Student: The target is mycothiol acetyltransferase.

Target sequence: MSGLLVRRAEPADFPTVARLTVAAYEADGQLKGETGYAPVLADVATRAETGEVLVAADEVTGEVVGAVTFVLPGTPYAELAGPGEAEFRMLAVDPAAQGRGAGAALVGACVARATELGCSAVVICVRSGLAPVARRLYARLGFVRAPEKDWTPLPGVELLGLRLDLTPPA

Starting antibody Fv: VH: EVQLVESGGGLVQPGGSLRLSCEASEIKFSLYRMNWVRQAPGKGLEWVSIILIDGYTSYADSVKGRFTISRDNSKNTMYLQMNSLRAEDTAVYYCARREGYSNFAFWGQGTLVTVSS VL: QSVLTQPPSVSAAPGQKVTISCSGSSSKFRYRRISWYQQLPGTAPKLLIYDNKYRPSGIPDRFSGSKSGTSATLGITGLQTGDEADYYCGTHDKKVGAIVFGGGTKLTVL

Tutor: The structures are models, and every effect on binding is computed rather than measured.

Student: Numbering each chain sequentially, what about heavy tyrosine 101 to arginine with light tyrosine 50 to arginine?

Tutor: This mutant is predicted to be strongly deleterious. The heavy tyrosine lies against target Trp151 and the light one against target Pro83. With arginines, no reliable pose emerges, perhaps because those surfaces prefer rings to charges.

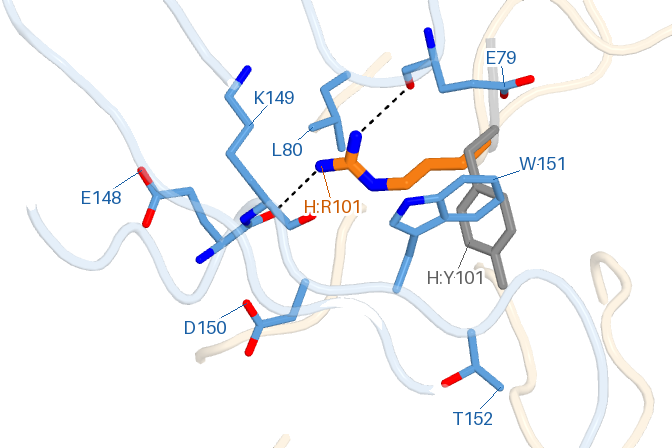
Heavy tyrosine 101 to arginine near target Glu79 and Trp151, with the old side chain gray, the new orange and the target blue. Here and below, any dashes link polar atoms that lie close in one sampled model; the text goes by what most predictions agree on, which may be fewer bonds.

Student: And heavy tyrosine 101 to arginine, light arginine 32 to phenylalanine and light arginine 33 to lysine?

Tutor: It comes out far behind in the prediction. Light Arg33 originally hydrogen-bonds to the backbone of target Glu148, while light Arg32 has no steady partner. The mutant's placement is uncertain, and the recurring heavy Arg101 is only a suspect.

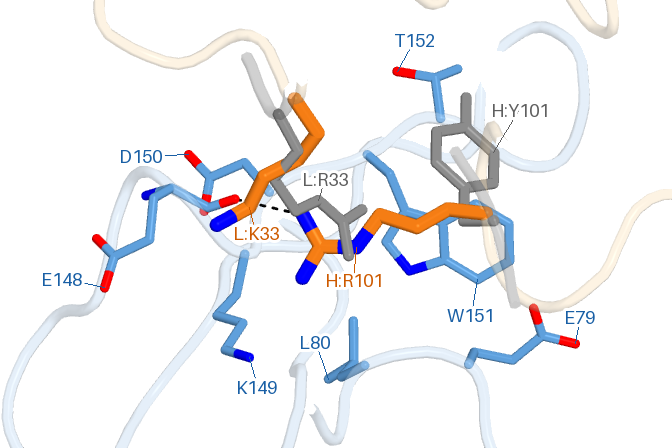
Heavy tyrosine 101 to arginine and light arginine 33 to lysine, near target Glu148 and Trp151.

Student: Heavy phenylalanine 29 to valine, heavy tyrosine 101 to proline and light arginine 33 to leucine?

Tutor: They are expected to hurt badly, leaving no trustworthy pose. Heavy Phe29 has no lasting target contact. Proline removes both the aromatic ring beside target Trp151 and a backbone NH, which may disrupt CDR-H3.

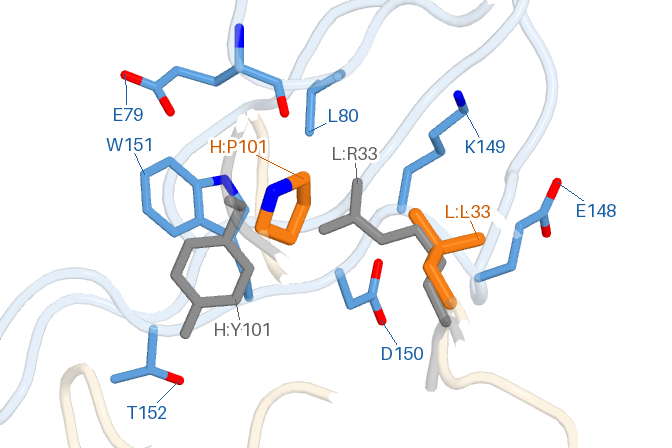
Light arginine 33 to leucine and heavy tyrosine 101 to proline, near target Glu148 and Trp151.

Student: What of heavy leucine 52 to asparagine, heavy glycine 100 to alanine, light tyrosine 31 to glutamine and light valine 96 to alanine?

Tutor: The set is computed to be very unfavorable. Light Tyr31 originally covers target Pro147, and light Val96 meets target Leu154 and Pro155. Reduced nonpolar coverage could matter, but there is no dependable mutant structure to check.

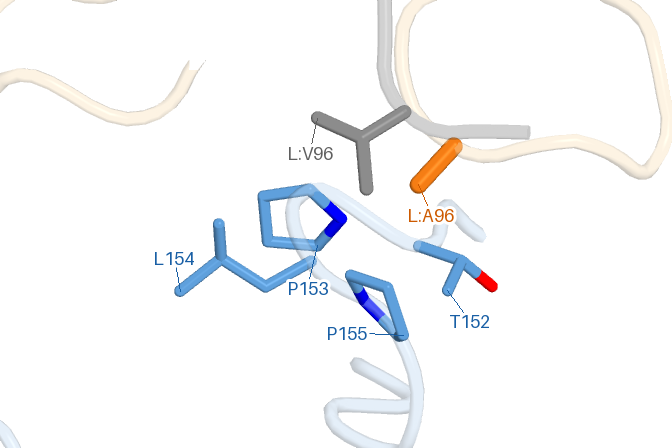
Light valine 96 to alanine, beside target Leu154 and Pro155.

Student: Heavy tyrosine 101 to asparagine, heavy phenylalanine 104 to leucine, light histidine 92 to tyrosine and light alanine 98 to glycine?

Tutor: This comes out behind in the prediction, so the start remains the running best. Heavy Asn101 still touches target Trp151, and light Tyr92 gains a hydrogen bond to the backbone of target Thr152. The other positions make no steady contact, so the contacts don't explain the loss.

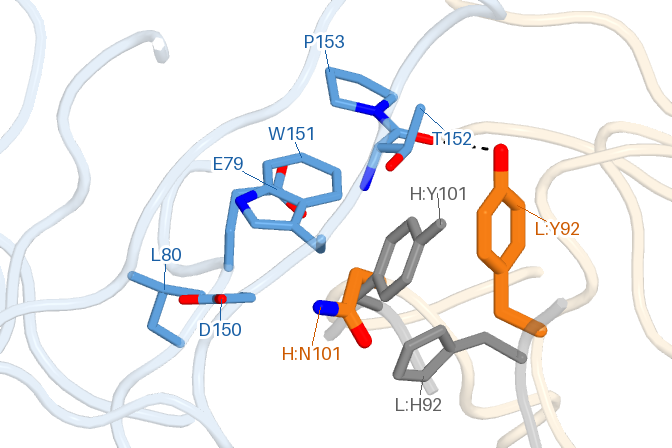
Heavy tyrosine 101 to asparagine and light histidine 92 to tyrosine, near target Trp151 and Thr152.

Student: How about heavy tyrosine 32 to tryptophan, heavy tyrosine 56 to serine, heavy glutamate 99 to glutamine and light glycine 97 to alanine?

Tutor: Together they are predicted to be beneficial, and all enter the running best. The larger heavy Trp32 spans target Thr75 as well as Pro76, and heavy Gln99 settles against target Gly74. Light Ala97 newly reaches target Thr152, Leu154 and Pro155, while heavy Ser56 keeps Leu154 but loses Pro155. Broader packing may be responsible, though no mutation is isolated.

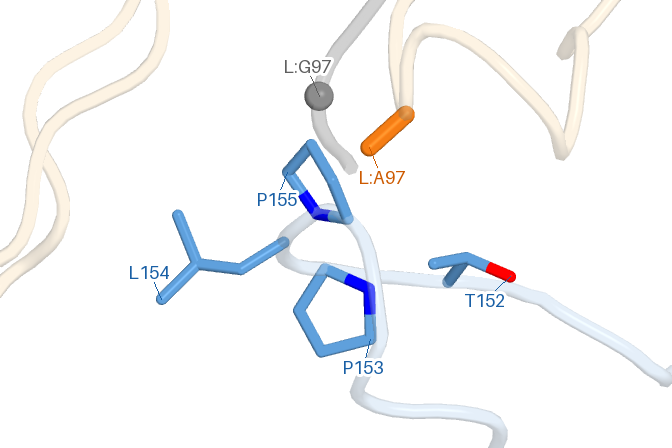
Light glycine 97 to alanine near target Thr152, Leu154 and Pro155, with the old binder laid onto the new pose.

Student: Heavy tyrosine 101 to phenylalanine with light arginine 33 to leucine?

Tutor: The pair is expected to help, and both are carried forward. Heavy Phe101 gives up tyrosine's hydrogen bonds but nestles among target Glu79, Leu80, Lys149 and Trp151. Light Arg33 bonds to the backbone of target Leu80 yet sits near the positive Lys149, whereas leucine rests against target Glu148. Better packing and less repulsion plausibly outweigh the lost bonds.

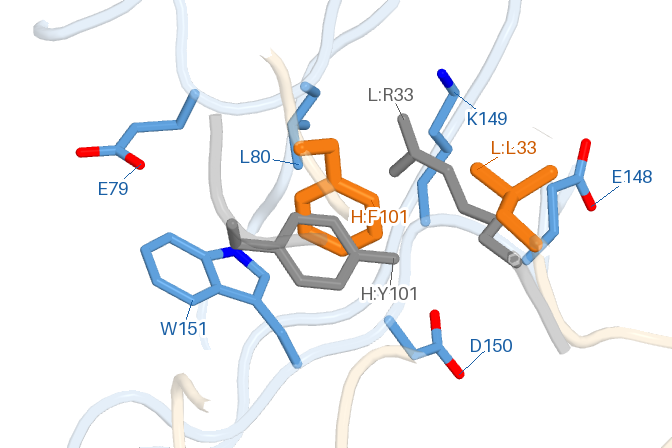
Heavy tyrosine 101 to phenylalanine and light arginine 33 to leucine, near target Glu148, Lys149 and Trp151.

Student: In the heavy chain, tryptophan 32 to phenylalanine, leucine 52 to glutamine, glutamine 99 to tyrosine and phenylalanine 104 to leucine?

Tutor: These are predicted to destabilize the complex greatly. Heavy Phe32 no longer reaches target Thr75, and heavy Tyr99 loses a hydrogen bond to target Gly74. Heavy Gln52 trades packing against target Pro153 for a bond to its backbone, while heavy position 104 stays out of contact. No single cause stands out.

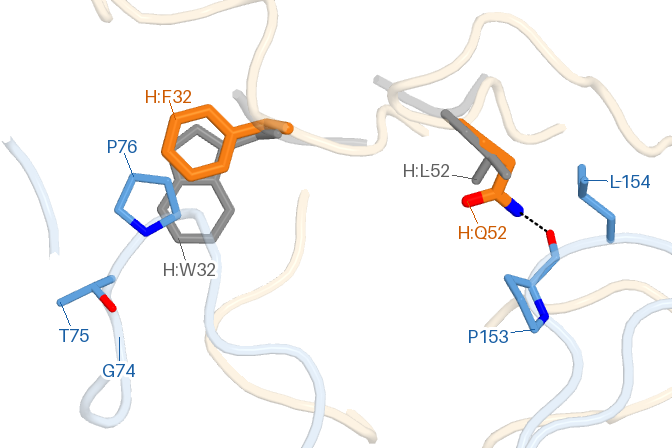
Heavy leucine 52 to glutamine and tryptophan 32 to phenylalanine, near target Pro153 and Pro76.

Student: Heavy leucine 31 to tyrosine, heavy arginine 33 to tyrosine, light tyrosine 31 to valine and light alanine 97 to valine?

Tutor: The prediction puts this far behind, without a credible pose. Heavy Arg33's salt bridge to target Glu79 cannot survive. The other mutations may disturb packing by heavy Leu31 at target Pro76, light Tyr31 at target Pro147 and light Ala97 at target Trp151.

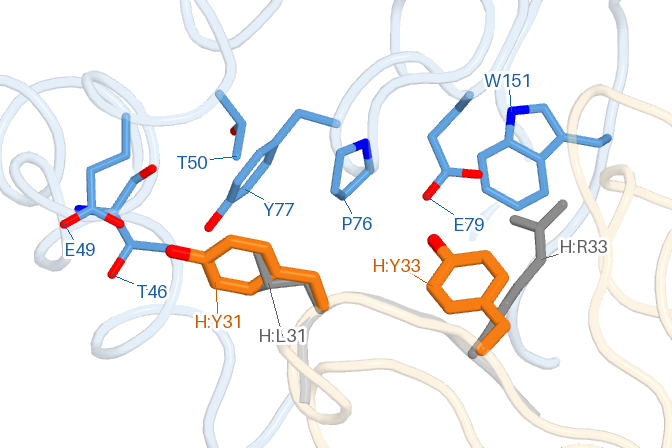
Heavy leucine 31 to tyrosine and arginine 33 to tyrosine near target Pro76 and Glu79, with the mutant laid onto the earlier pose.

Student: What about heavy serine 58 to leucine with light arginine 32 to methionine?

Tutor: That is computed to be highly unfavorable. Heavy Leu58 reaches target Pro155, where serine only grazes the neighboring residues, and light position 32 has no steady contact either way. The contacts leave this result unexplained.

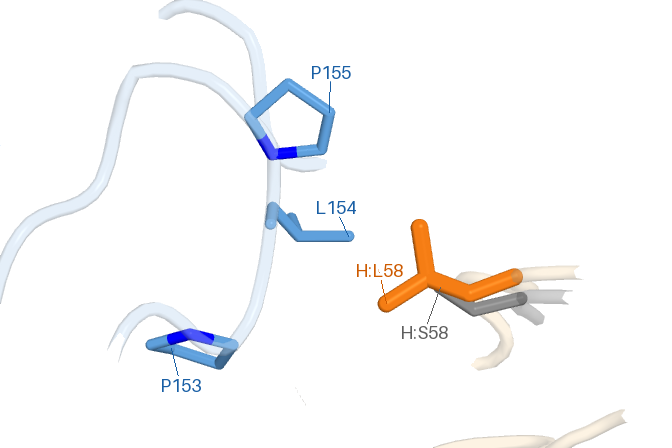
Heavy serine 58 to leucine, beside target Pro153, Leu154 and Pro155.

Student: Heavy arginine 33 to serine, light tyrosine 31 to tryptophan, light leucine 33 to glycine and light lysine 95 to arginine?

Tutor: This mutant is expected to hurt. Heavy Ser33 loses the salt bridge to target Glu79, and light Gly33 leaves target Glu148, both plausible costs. Light Trp31 merely keeps target Pro147, and light Arg95 has no steady partner.

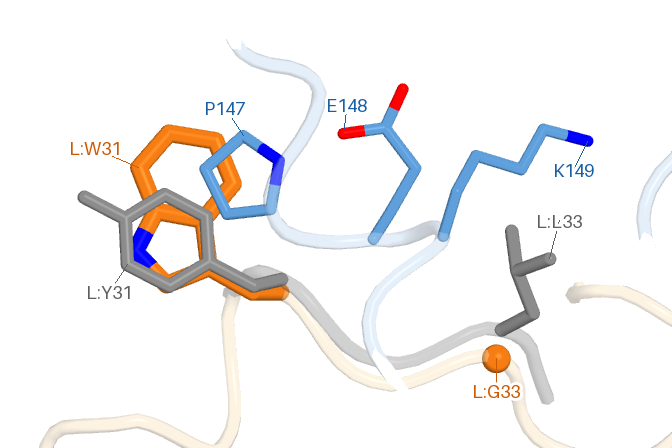
Light tyrosine 31 to tryptophan and leucine 33 to glycine, near target Pro147 and Glu148.

Student: All in the heavy chain, tryptophan 32 to tyrosine, leucine 52 to threonine, aspartate 54 to serine and glutamine 99 to serine?

Tutor: They are predicted to be about neutral, so the running best stands. Heavy Tyr32, Thr52 and Ser99 lose target Thr75, Pro153 and Gly74, respectively, while heavy Ser54 keeps target Gly36 and Tyr37. New hydrogen bonds elsewhere, to the backbones of target Glu79 and Thr152, may compensate.

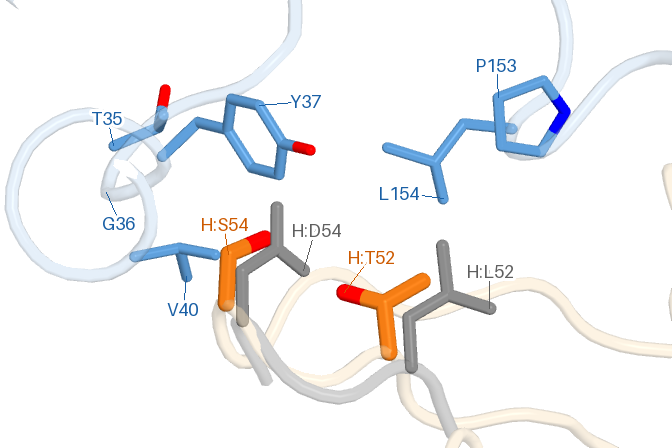
Heavy aspartate 54 to serine and leucine 52 to threonine, near target Tyr37 and Leu154.

Student: Heavy leucine 31 to threonine, heavy serine 56 to glycine, heavy phenylalanine 101 to isoleucine and light leucine 33 to lysine?

Tutor: A strongly deleterious effect is predicted. Heavy Thr31 loses target Thr46, heavy Gly56 only brushes target Leu154, and heavy Ile101 loses target Leu80 and Lys149. Light Lys33 puts positive charge back beside that lysine. Thinner packing and repulsion could both contribute.

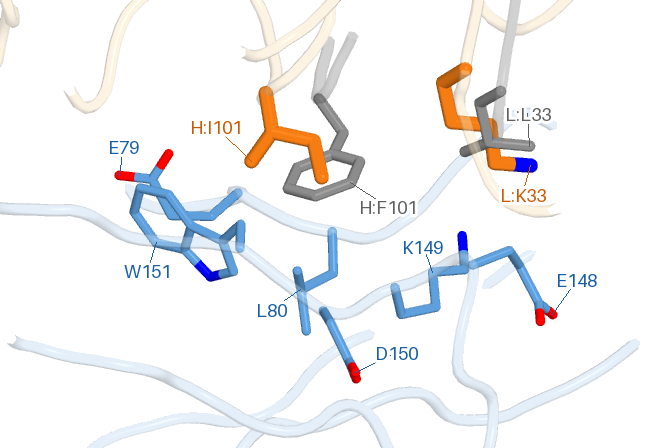
Heavy phenylalanine 101 to isoleucine and light leucine 33 to lysine, near target Leu80 and Lys149.

Student: And heavy serine 58 to leucine, heavy arginine 98 to asparagine and light lysine 28 to aspartate?

Tutor: This comes out ahead in the prediction and becomes the running best. Heavy Leu58 covers target Leu154 and Pro155. Heavy Asn98 abandons arginine's contacts, including a salt bridge to target Glu79, but the backbone of heavy Phe101 now bonds to that glutamate. Light position 28 stays out of contact. Since heavy Leu58 is tolerated here, its earlier setback may stem from light Met32.

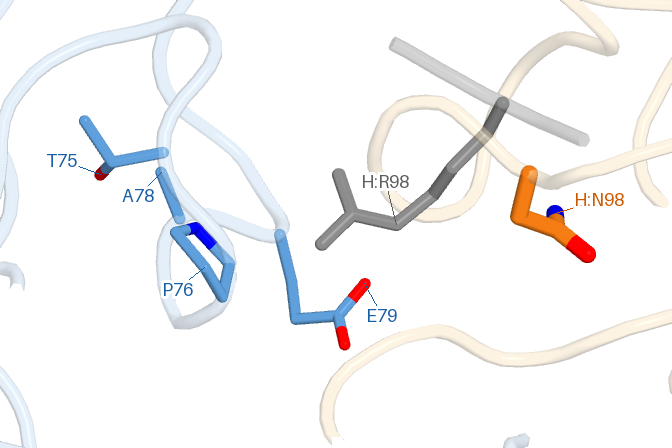
Heavy arginine 98 to asparagine, near target Pro76, Ala78 and Glu79.

Student: Heavy leucine 31 to tyrosine, light tyrosine 31 to isoleucine, light tyrosine 54 to tryptophan and light alanine 97 to valine?

Tutor: They are predicted to destabilize the complex severely. Yet heavy Tyr31 gains a hydrogen bond to target Glu49, and light Val97 adds target Pro153 and Pro155. Light Ile31 and Trp54 keep target Pro147 and Pro83, respectively. Some packing disappears elsewhere, so added bulk may displace neighbors, but the cause is unclear.

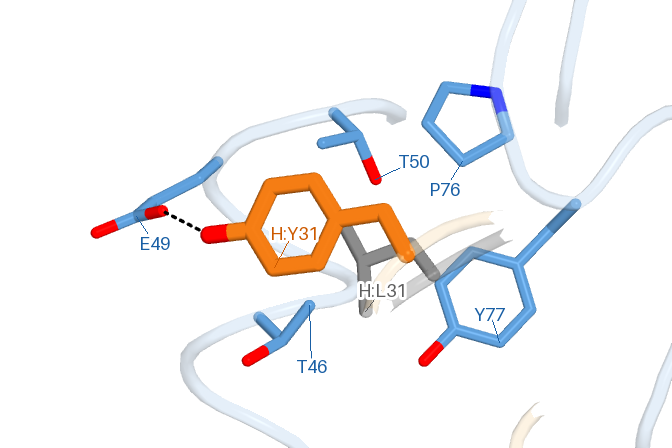
Heavy leucine 31 to tyrosine, near target Thr46, Glu49 and Pro76.

Student: In the heavy chain, tryptophan 32 to threonine, arginine 33 to leucine and phenylalanine 101 to lysine?

Tutor: These are computed to be very unfavorable. Heavy Thr32 loses target Thr75 and Pro76, and heavy Leu33 loses target Glu79 and Trp151. Heavy Lys101 keeps phenylalanine's packing partners and bonds to the backbones of target Glu148 and Asp150, apparently without making up the difference.

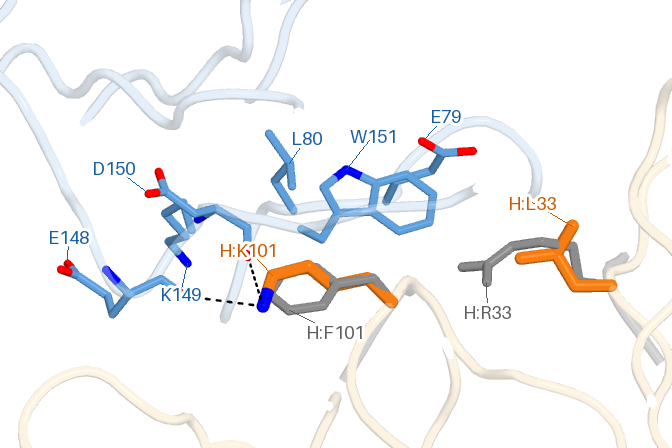
Heavy phenylalanine 101 to lysine and arginine 33 to leucine, near target Glu79 and Trp151.

Student: Which design is best overall?

Tutor: The one carrying heavy Trp32, Ser56, Leu58, Asn98, Gln99 and Phe101 with light Asp28, Leu33 and Ala97. It comes out far ahead of the start in the prediction, with a confidently modeled interface.

Final sequence: VH: EVQLVESGGGLVQPGGSLRLSCEASEIKFSLWRMNWVRQAPGKGLEWVSIILIDGSTLYADSVKGRFTISRDNSKNTMYLQMNSLRAEDTAVYYCARNQGFSNFAFWGQGTLVTVSS VL: QSVLTQPPSVSAAPGQKVTISCSGSSSDFRYRLISWYQQLPGTAPKLLIYDNKYRPSGIPDRFSGSKSGTSATLGITGLQTGDEADYYCGTHDKKVAAIVFGGGTKLTVL

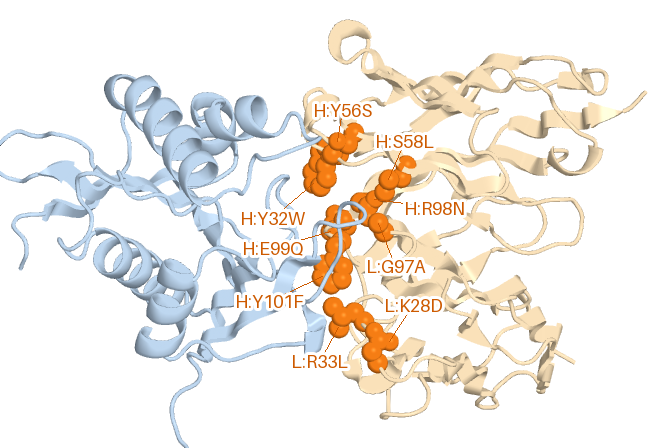
The final complex, with the target pale blue, the binder pale orange and the mutated side chains as orange spheres.

Student: What does this target want from a binder?

Tutor: The predictions favor phenylalanine at heavy 101, against target Leu80, Lys149 and Trp151, and arginine at heavy 33, paired with target Glu79. They also favor an uncharged leucine at light 33, beside target Glu148.

Around that center, they favor nonpolar cover for the target's prolines: heavy Leu31 and Trp32 on Pro76, light Tyr31 on Pro147, and light Tyr50 and Tyr54 on Pro83. Heavy Leu52, heavy Leu58 and the small light Ala97 surround target Leu154, while heavy positions 52, 54 and 99 appear to tolerate small polar residues.

They argue against charge or proline at heavy 101, removing heavy Arg33, positive charge near target Lys149, and extra bulk at heavy 31 and light 97. Because the mutations come in groups, each single-position preference remains an inference.